A tryptophan set in a helix, with phenylalanines, prolines and glutamates nearby, is the most distinctive residue of this site on a histidine kinase from Alphaproteobacteria. The binder is an antibody Fv.

Target sequence, possibly a single domain of the kinase: MYVTVHIVEDDFGVSDALSILVEGMGHEAVVYPDAESFFEGEPPVSGDLVIVDLGLPGVSGAQVVRWLGEFRDPPKVIVISGQPGNRLREMLSGINPFAFLRKPLSEEELAPYL

Starting design: VH: EVQLVQSGAEVKKPGSSVKVSCKASGYTFSEAKMHWVRQAPGQGLEWIGEILVGFGFVKYNQKFKDRATLTVDKSTSTAYMELSSLRSEDTAVYYCARILFLEPPRRLDVWGQGTLVTVSS VL: DIQMTQSPSSVSASVGDRVTITCKASQSIGNYLAWYQQKPGKSPKLLIYKGGNLASGVPSRFSDSGSGTDFTLTISSLQPEDFATYFCQQTSSSPFTFGGGTKVEIK

Modelled complex:
């Protein structure tokens, strides 16, 4: 029930808003401005939730999602993007996130995954 | 049984390179980070860098960025640390240590036995 | 780089004594601190990791306290096997720096 939510998002406004949302729902939030910082941080456990923006600089969000999906017991991964839904499906080709959501997110949209 | 077994001690001349190996067993090698740490005689521990084995992403302590190279061979479950342009102050015991990604507990809980590298003329 | 200042550099103590070792970070590291024990000729052994969690097989006489910049390792009743050197390490941001160590010696 209580989990750590790892937020990989380069836009401070988005990551700050998500952090506030997650913590307001009673969960711990850890924010990473890029994939490289996520790799440096304390690793998630399989019960944790990972929220990844597709539009990351450097290592792409799709690469992160693909890599996490290769684990034997992967964490739940939610992909977020500001892109249109049809482009989002194209960008997710070959990866299998737990969910994908468009920015901006609301508590109502995020709550079913927590 | 989780084990990290490192290559044997080496004696090197200044200006040369050393490549230390760290063979892992007893866990899924691709699901871990491998850290490298050194300890000069009678001194504390110094972090060299880490490699995220499955992805191949490497992060170096800036002090070593121009001289250290971390690599892995997934087929043999072996990590490598190469240090070039050796100097006498590089004399140290070099350790590999792992941290698992996605498995509790999240810690550096397994260390290799250490590899003494001595740099002298 | 986050500097880790560890004190004291050595402690002379007897079996049964309470021993405390402090570690101070040059900037906040939240609760991202680890403690290691190292005996001569051996590799370090993890005692405590992020959030004050005991590593597997570590006796309950070891504990830590603190967050932010100031941390303390406590050995509540020193045993013969506890004579060793102890290191802290911040695990918040790279380079993941270590304290200078504290040698716990027999009195």
């Amino acid at each position: 029930m209580y989990v750590t939510v790892h937020i990989v998002e380069d836009d401070f406004g988005v990551s700050d808003a998500l952090s506030i949302l997650v913590e307001g729902m009673g969960h711990e939030a850890v924010v990473y401005p890029d994939a490289e910082s996520f790799f440096e941080g304390e690793p998630p456990v399989s019960g944790d939730l990972v929220i990844v923006d597709l539009g990351l600089p450097g290592v792409s969000g799709a690469q992160v999602v693909r890599w996490l999906g290769e684990f034997r017991d992967p964490p739940k991964v939610i992909v977020i993007s500001g892109q249109p839904g049809n482009r989002l499906r194209e960008m997710l080709s070959g990866i299998n996130p737990f969910a994908f959501l468009r920015k901006p997110l609301s508590e109502e949209e995020l709550a079913p995954y927590l | 049984e989780v084990q990290l077994v490192q290559s044997g001690a080496e004696v090197k001349k200044p200006g040369s390179s050393v490549k230390v190996s760290c063979k892992a067993s007893g866990y899924t090698f691709s699901e871990a980070k491998m850290h490298w740490v050194r300890q000069a005689p009678g001194q504390g521990l110094e972090w060299i860098g880490e490699i995220l084995v499955g992805f191949g992403f490497v992060k170096y302590n800036q002090k070593f960025k121009d001289r250290a190279t971390l690599t892995v061979d997934k087929s043999t479950s072996t990590a490598y640390m190469e240090l070039s342009s050796l100097r006498s102050e590089d004399t140290a015991v070099y350790y590999c240590a792992r941290i698992l990604f996605l498995e509790p507990p999240r810690r550096l809980d397994v260390w290799g036995q250490g590899t003494l590298v001595t740099v002298s003329s | 780089d986050i500097q880790m200042t560890q004190s004291p550099s050595s402690v002379s103590a007897s079996v049964g004594d309470r021993v405390t070792i402090t570690c101070k970070a040059s900037q906040s590291i939240g609760n991202y601190l680890a403690w290691y024990q190292q005996k001569p000729g051996k590799s370090p052994k993890l005692l405590i990791y992020k959030g004050g969690n005991l590593a597997s097989g570590v006796p309950s006489r070891f504990s830590d306290s603190g967050s932010g910049t100031d941390f303390t390792l406590t050995i509540s009743s020193l045993q013969p096997e506890d004579f060793a050197t102890y290191f802290c390490q911040q695990t918040s941001s790279s380079p993941f720096t270590f304290g200078g160590g504290t040698k716990v010696e027999i009195k």

The structures here are modeled, so read every effect on binding as a prediction, not a measurement. Binder residues carry H: for the heavy chain or L: for the light chain, target residues have no prefix, and numbering is sequential along each chain. Each mutant is made from and compared with the incumbent, the best design so far. The first incumbent is the starting design, which has no reliable placement on the target.

## Mutant 1: H:Leu52 and H:Phe55

Changing H:Leu52 to Phe and H:Phe55 to Leu gives a mutant that is inferior by the score. The mutations swap an aliphatic and an aromatic side chain within CDR-H2, keeping the loop's composition but moving its bulk. Neither design docks convincingly, so contacts cannot explain the decline.

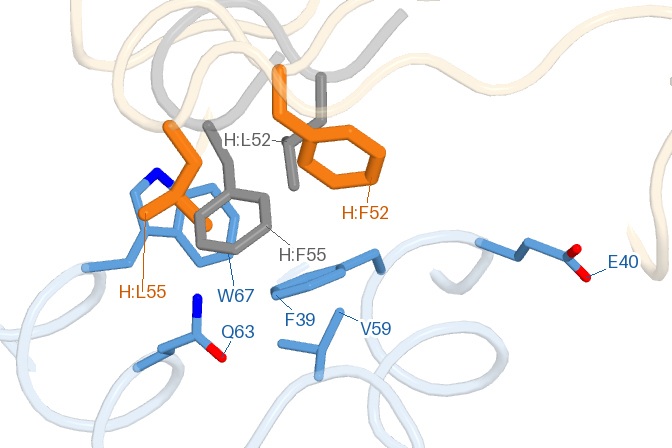
H:Phe55 to Leu and H:Leu52 to Phe, with old side chains in gray, new ones in orange, and target residues including Phe39, Gln63 and Trp67 in blue. Only one of the repeated predictions is pictured each time, with dashes for its possible hydrogen bonds; the discussion ignores those that don't recur across predictions.

## Mutant 2: H:Phe57 and H:Ile99

H:Phe57 to Gly, paired with H:Ile99 to Leu, is also inferior by the score. The first removes a ring from CDR-H2 and frees the backbone, while the second shifts a branch point in CDR-H3. Lost hydrophobic surface could matter, but the binding mode remains uncertain.

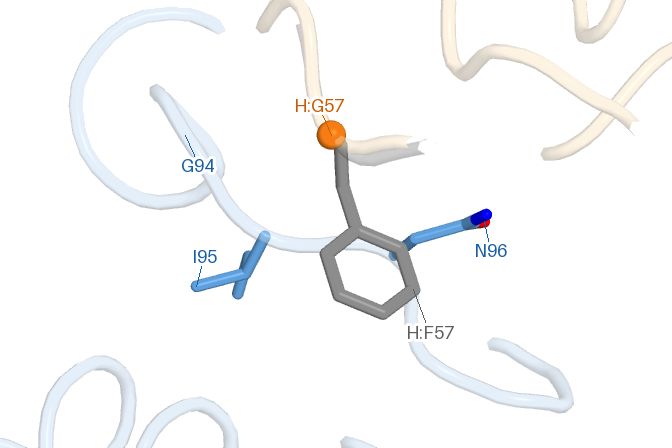
H:Phe57 to Gly with target Gly94, Ile95 and Asn96, the old binder overlaid on the new pose.

## Mutant 3: H:Leu100 and H:Phe101

With H:Leu100 to Phe and H:Phe101 to Ser, the design is inferior to the incumbent by the score. In effect, a ring moves one place along CDR-H3 and leaves a small polar residue behind. There is still no trustworthy complex from which to judge either mutation.

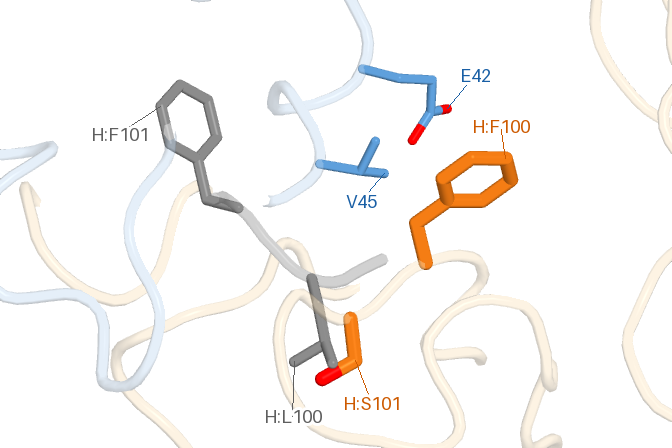
H:Phe101 to Ser and H:Leu100 to Phe with target Glu42 and Val45, the old binder overlaid on the new pose.

## Mutant 4: H:Leu100 and H:Arg106

The combination of H:Leu100 to Tyr and H:Arg106 to Ser is inferior by the score. CDR-H3 gains a bulky phenol and loses a long, positively charged side chain. That charge might be useful against an acidic target, though no dependable contacts are available to confirm it.

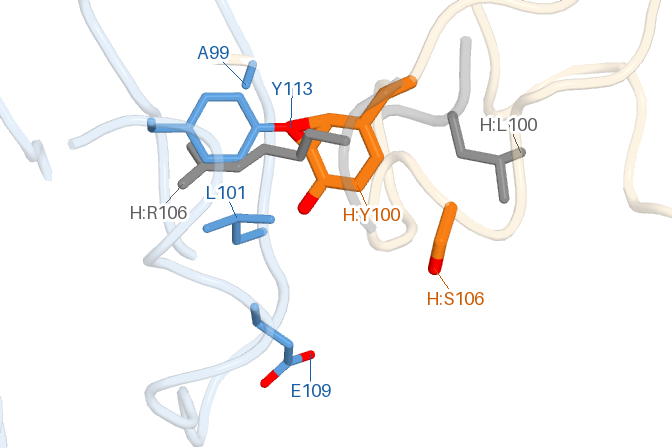
H:Arg106 to Ser and H:Leu100 to Tyr with target Ala99, Leu101, Glu109 and Tyr113, the old binder superposed on the new pose.

## Mutant 5: H:Thr28 and L:Ser94

H:Thr28 to Asp with L:Ser94 to Thr comes out inferior by the score. These mutations add a negative charge to CDR-H1 and a methyl group to CDR-L3. The Fv's position stays unresolved, as does the cause of the decline, and the starting design remains the incumbent.

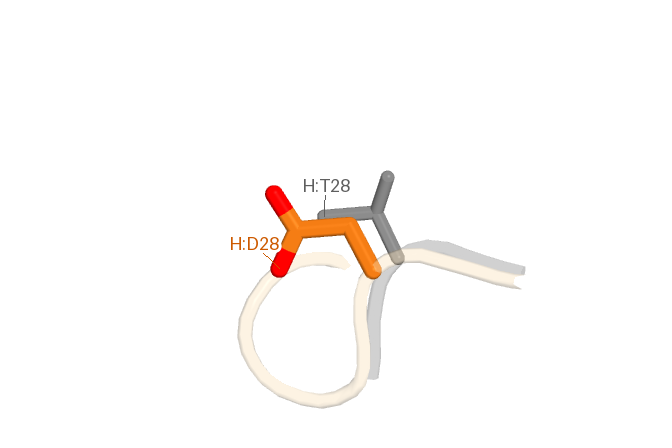
H:Thr28 to Asp, with the old binder superposed on the new pose and no target residue near enough to draw.

## Mutant 6: H:Thr28 and H:Lys33

Mutating H:Thr28 to Tyr and H:Lys33 to Phe makes the design far superior by the score, and it becomes the incumbent. The Fv now takes a well-defined position, with H:Tyr28 lying against Arg72 and H:Phe33 against Phe39.

Both CDR-H1 pairings make chemical sense. A tyrosine ring offers a broad face to arginine, and phenylalanine can cover a nonpolar ring without the cost of burying a lysine's charge. Since the mutations arrive together, their shares of the gain are unknown.

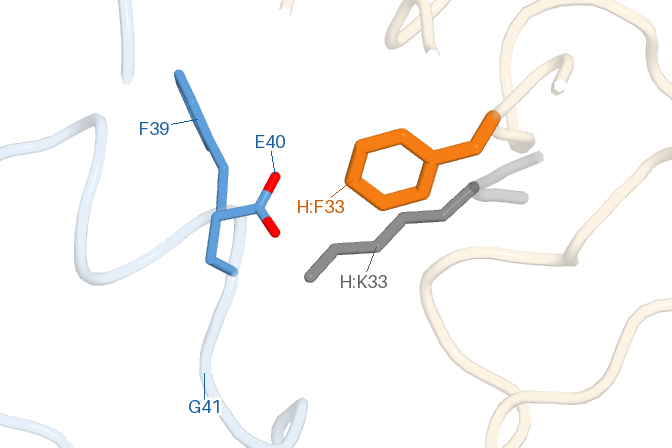
H:Lys33 to Phe, shown with target Phe39, Glu40 and Gly41.

## Mutant 7: H:Phe55

H:Phe55 to Trp is far inferior by the score. In the incumbent, this CDR-H2 phenylalanine nestles among Phe39, Val59, Gln63 and Trp67. With tryptophan, the complex can no longer be modeled with confidence. The likely reading is that the larger indole does not fit a space already closely bounded by target side chains.

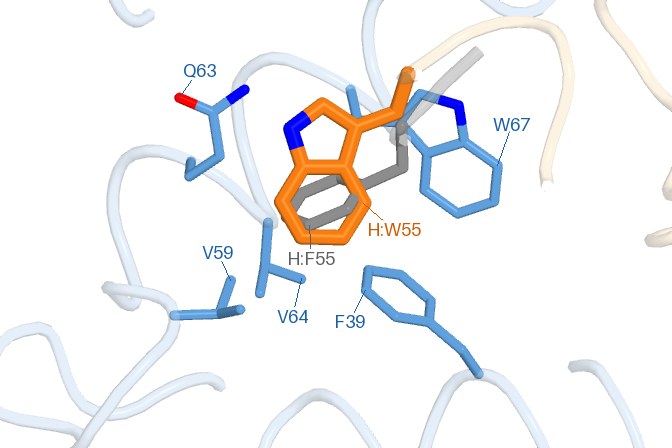
H:Phe55 to Trp, shown with target Phe39, Val59, Gln63, Val64 and Trp67.

## Mutant 8: H:Ser30 and H:Phe57

H:Ser30 to Thr and H:Phe57 to Tyr are together superior by the score, and both are carried forward. Residue H:30 only grazes Trp67, whether as serine or threonine. H:Tyr57 keeps the old ring's contacts with Glu36, Phe39 and Glu40, and adds a hydrogen bond to Glu40.

Tyrosine suits this boundary between aromatic and acidic surface, because its ring can pack while its hydroxyl donates to a carboxylate. The new bond is a plausible contributor, but neither mutation is tested alone.

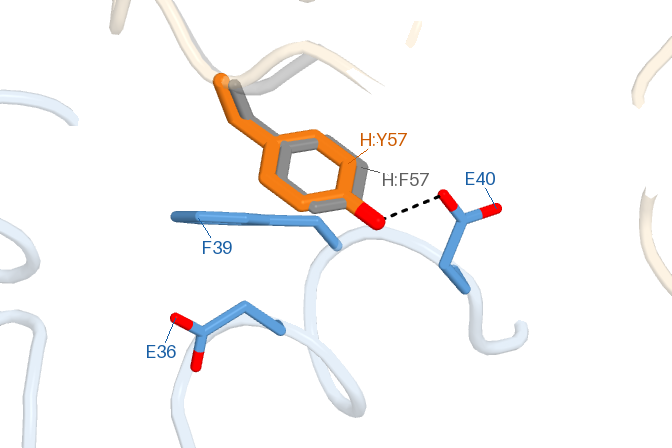
H:Phe57 to Tyr, shown with target Glu36, Phe39 and Glu40.

## Mutant 9: H:Tyr28 and H:Leu102

The mutant combining H:Tyr28 to Trp with H:Leu102 to Asp is far inferior by the score. Beforehand, H:Tyr28 rests on Arg72 and H:Leu102 on Pro44 and Phe71. Afterward, the Fv has no credible placement. Burying a carboxylate against proline and phenylalanine would strip away its water without supplying a partner, which makes aspartate suspect, although this pair alone cannot assign blame.

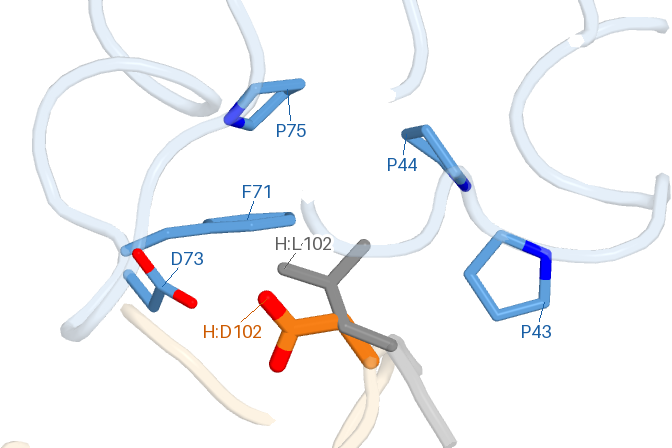
H:Leu102 to Asp, shown with target Pro43, Pro44, Phe71, Asp73 and Pro75.

## Mutant 10: H:Glu31

The single mutation H:Glu31 to Leu leaves the design far inferior by the score. The glutamate lies along Phe71 and hydrogen bonds to the backbone of Arg72, whereas the leucine mutant has no clear binding mode. Leucine could supply nonpolar contact but cannot accept a hydrogen bond, suggesting that this polar link helps locate CDR-H1.

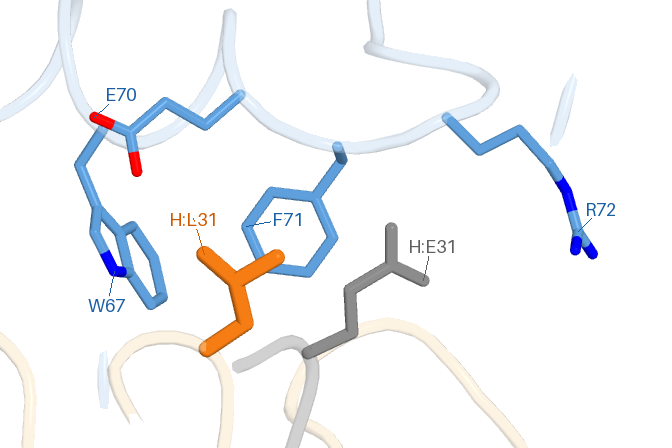
H:Glu31 to Leu, shown with target Trp67, Glu70, Phe71 and Arg72.

## Mutant 11: H:Tyr28 and H:Leu102

Taking H:Tyr28 to Thr and H:Leu102 to Ile yields a design far inferior by the score. Threonine replaces the ring's packing against Arg72 with a hydrogen bond to it. Isoleucine meets Pro44 and Phe71, just as leucine does. The bond may be a poor substitute for an aromatic face, or beta branching may sit badly in CDR-H3, and the contacts do not settle which.

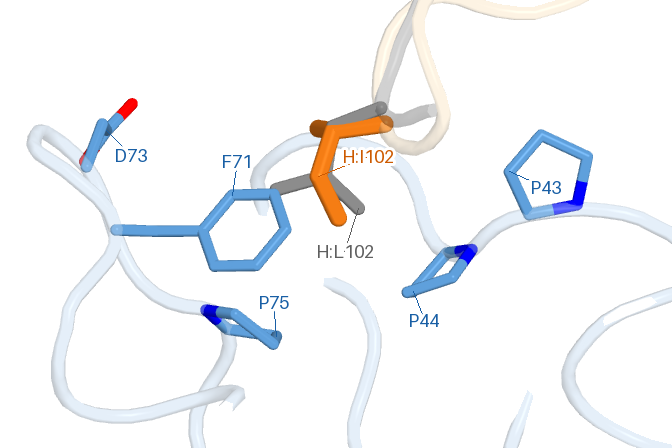
H:Leu102 to Ile, shown with target residues including Pro44, Phe71 and Pro75.

## Mutant 12: H:Phe55

H:Phe55 to Val is superior by the score and gives a new incumbent. Valine keeps contact with Phe39 and Trp67 while giving up Val59, Gln63 and Val64. Elsewhere, the backbone of H:Thr30 gains a hydrogen bond to Trp67, and H:Pro104 loses touch with Val45.

A smaller hydrophobic side chain may let the heavy chain settle more comfortably around Trp67. Reaching more of the target does not necessarily improve predicted binding.

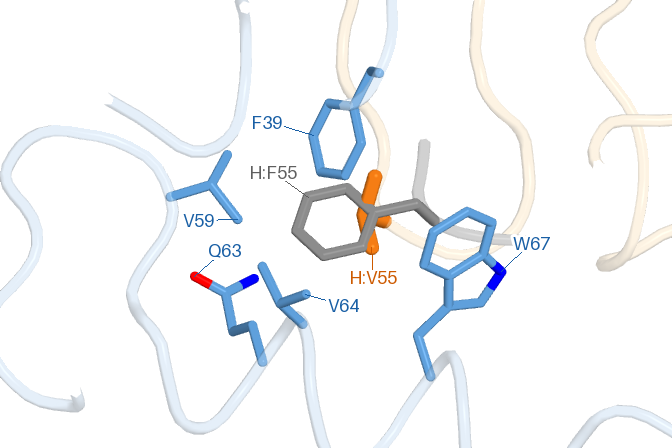
H:Phe55 to Val, shown with target Phe39, Val59, Gln63, Val64 and Trp67.

## Mutant 13: H:Phe101

After H:Phe101 to Met, the design is far inferior by the score. The CDR-H3 ring sits within an aromatic cluster of Phe38, Phe39, Trp67 and Phe71, of which methionine reaches only Trp67 and Phe71. Hydrogen bonds from H:Arg106 to the Gly41 backbone and from L:Tyr32 to Glu42 also disappear.

H:Arg106 gains packing and a salt bridge with Glu40, and H:Pro104 regains Val45, but these do not compensate. A rigid, flat ring probably spans the cluster in a way a flexible thioether cannot.

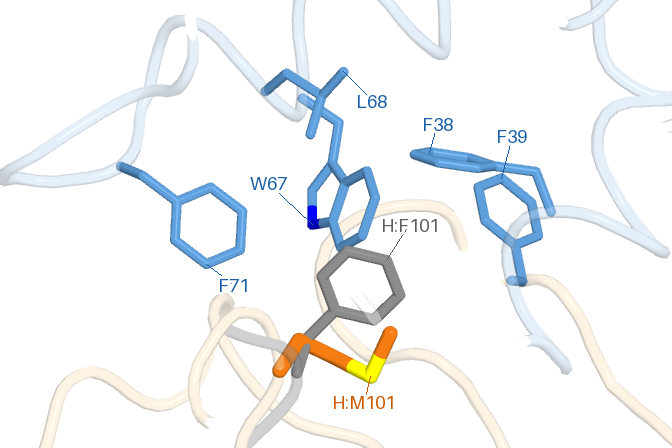
H:Phe101 to Met, shown with target Phe38, Phe39, Trp67, Leu68 and Phe71.

## Mutant 14: H:Leu52

H:Leu52 to Ile proves inferior by the score. Both isomers contact Phe39 and Trp67, but their surroundings shift. H:Tyr57 loses its packing and hydrogen bond with Glu40 and picks up Val59, while L:Tyr32 stops packing against Glu42. Meanwhile H:Phe33 reaches Trp67, and H:Glu31 forms a salt bridge with Arg72. Moving the branch point appears to disturb the acidic edge of the site more than these gains repay.

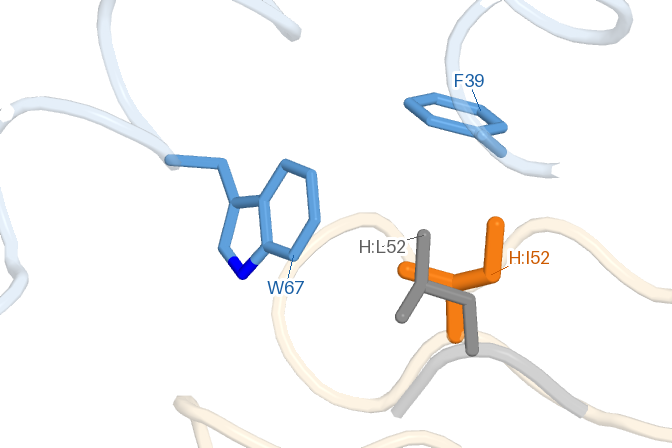
H:Leu52 to Ile, shown with target Phe39 and Trp67.

## Mutant 15: H:Tyr28

On its own, H:Tyr28 to Trp is about level by the score, so the incumbent keeps its tyrosine. Either ring lies against Arg72. A new salt bridge from H:Glu31 to Arg72 and a contact between H:Phe101 and Pro43 bring no clear advantage. This tolerance points to H:Asp102 as the main problem in mutant 9, although that design also differs at H:55.

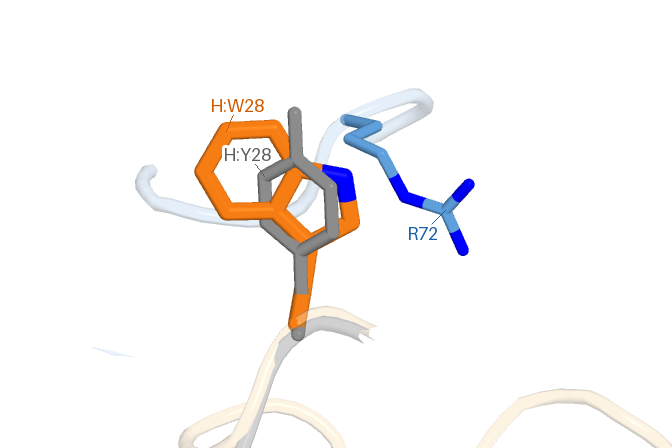
H:Tyr28 to Trp, shown with target Arg72.

## Mutant 16: H:Gly54 and H:Val55

H:Gly54 to Asp together with H:Val55 to Ala is far inferior by the score. In the incumbent, the glycine brushes Trp67 and the valine contacts Phe39 and Trp67. The mutant cannot be placed reliably. Aspartate may crowd the tryptophan or strain a turn that needs glycine, and alanine may be too small to fill valine's space. Either or both could be responsible.

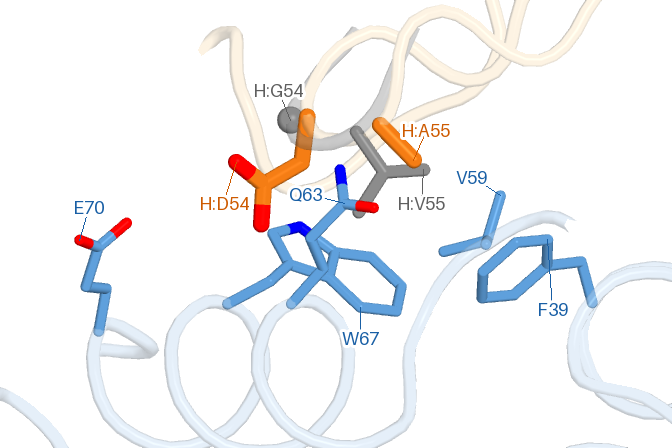
H:Val55 to Ala and H:Gly54 to Asp with target Phe39, Val59, Gln63, Trp67 and Glu70, the mutant overlaid on the earlier design's pose.

## The best design and the target's preferences

Mutant 12 is the best overall, far superior to the start by the score and with a confidently predicted interface. It carries H:Thr28 to Tyr, H:Ser30 to Thr, H:Lys33 to Phe, H:Phe55 to Val and H:Phe57 to Tyr.

Final design: VH: EVQLVQSGAEVKKPGSSVKVSCKASGYYFTEAFMHWVRQAPGQGLEWIGEILVGVGYVKYNQKFKDRATLTVDKSTSTAYMELSSLRSEDTAVYYCARILFLEPPRRLDVWGQGTLVTVSS VL: DIQMTQSPSSVSASVGDRVTITCKASQSIGNYLAWYQQKPGKSPKLLIYKGGNLASGVPSRFSDSGSGTDFTLTISSLQPEDFATYFCQQTSSSPFTFGGGTKVEIK

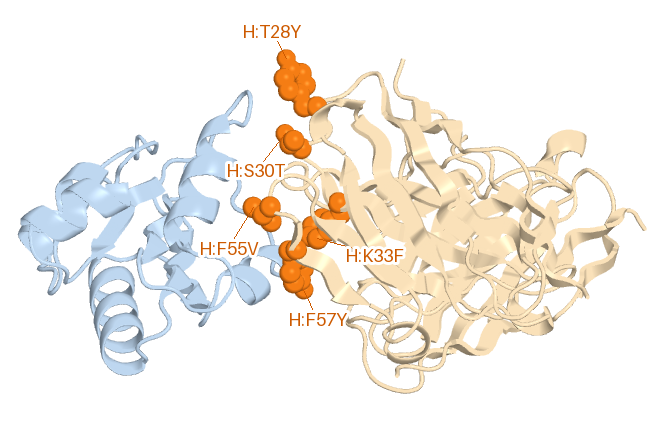
The whole final complex, with the target in pale blue, the binder in pale orange, and side chains that differ from the start as orange spheres.

The predictions favor a closely fitted hydrophobic center over Phe39, Trp67 and Phe71, supplied by the heavy chain. That means aromatic rings at H:33 and H:101, leucine at H:52, a compact valine at H:55, and leucine at H:102 against Pro44, Phe71 and Pro75. Beside this center, Arg72 accepts tyrosine or tryptophan at H:28. Support for the choices at H:33, H:57 and H:102 comes only from paired mutations.

Around the rim, the models favor polar partners. H:Glu31 bonds to the Arg72 backbone, the H:Thr30 backbone to Trp67, H:Tyr57 to Glu40, and H:Arg106 to the backbone of Phe39 and Gly41. Glu42 takes a hydrogen bond from L:Tyr32 and a salt bridge from L:Lys50. H:Glu50 sits near the like-charged Glu40, a possible liability that remains untested.

For predicted binding, avoid tryptophan at H:55, isoleucine at H:52, and loss of the ring at H:101 or the hydrogen bond acceptor at H:31. With less certainty, avoid a negative charge at H:102 or H:54, and shrinking H:28 to threonine or H:55 to alanine.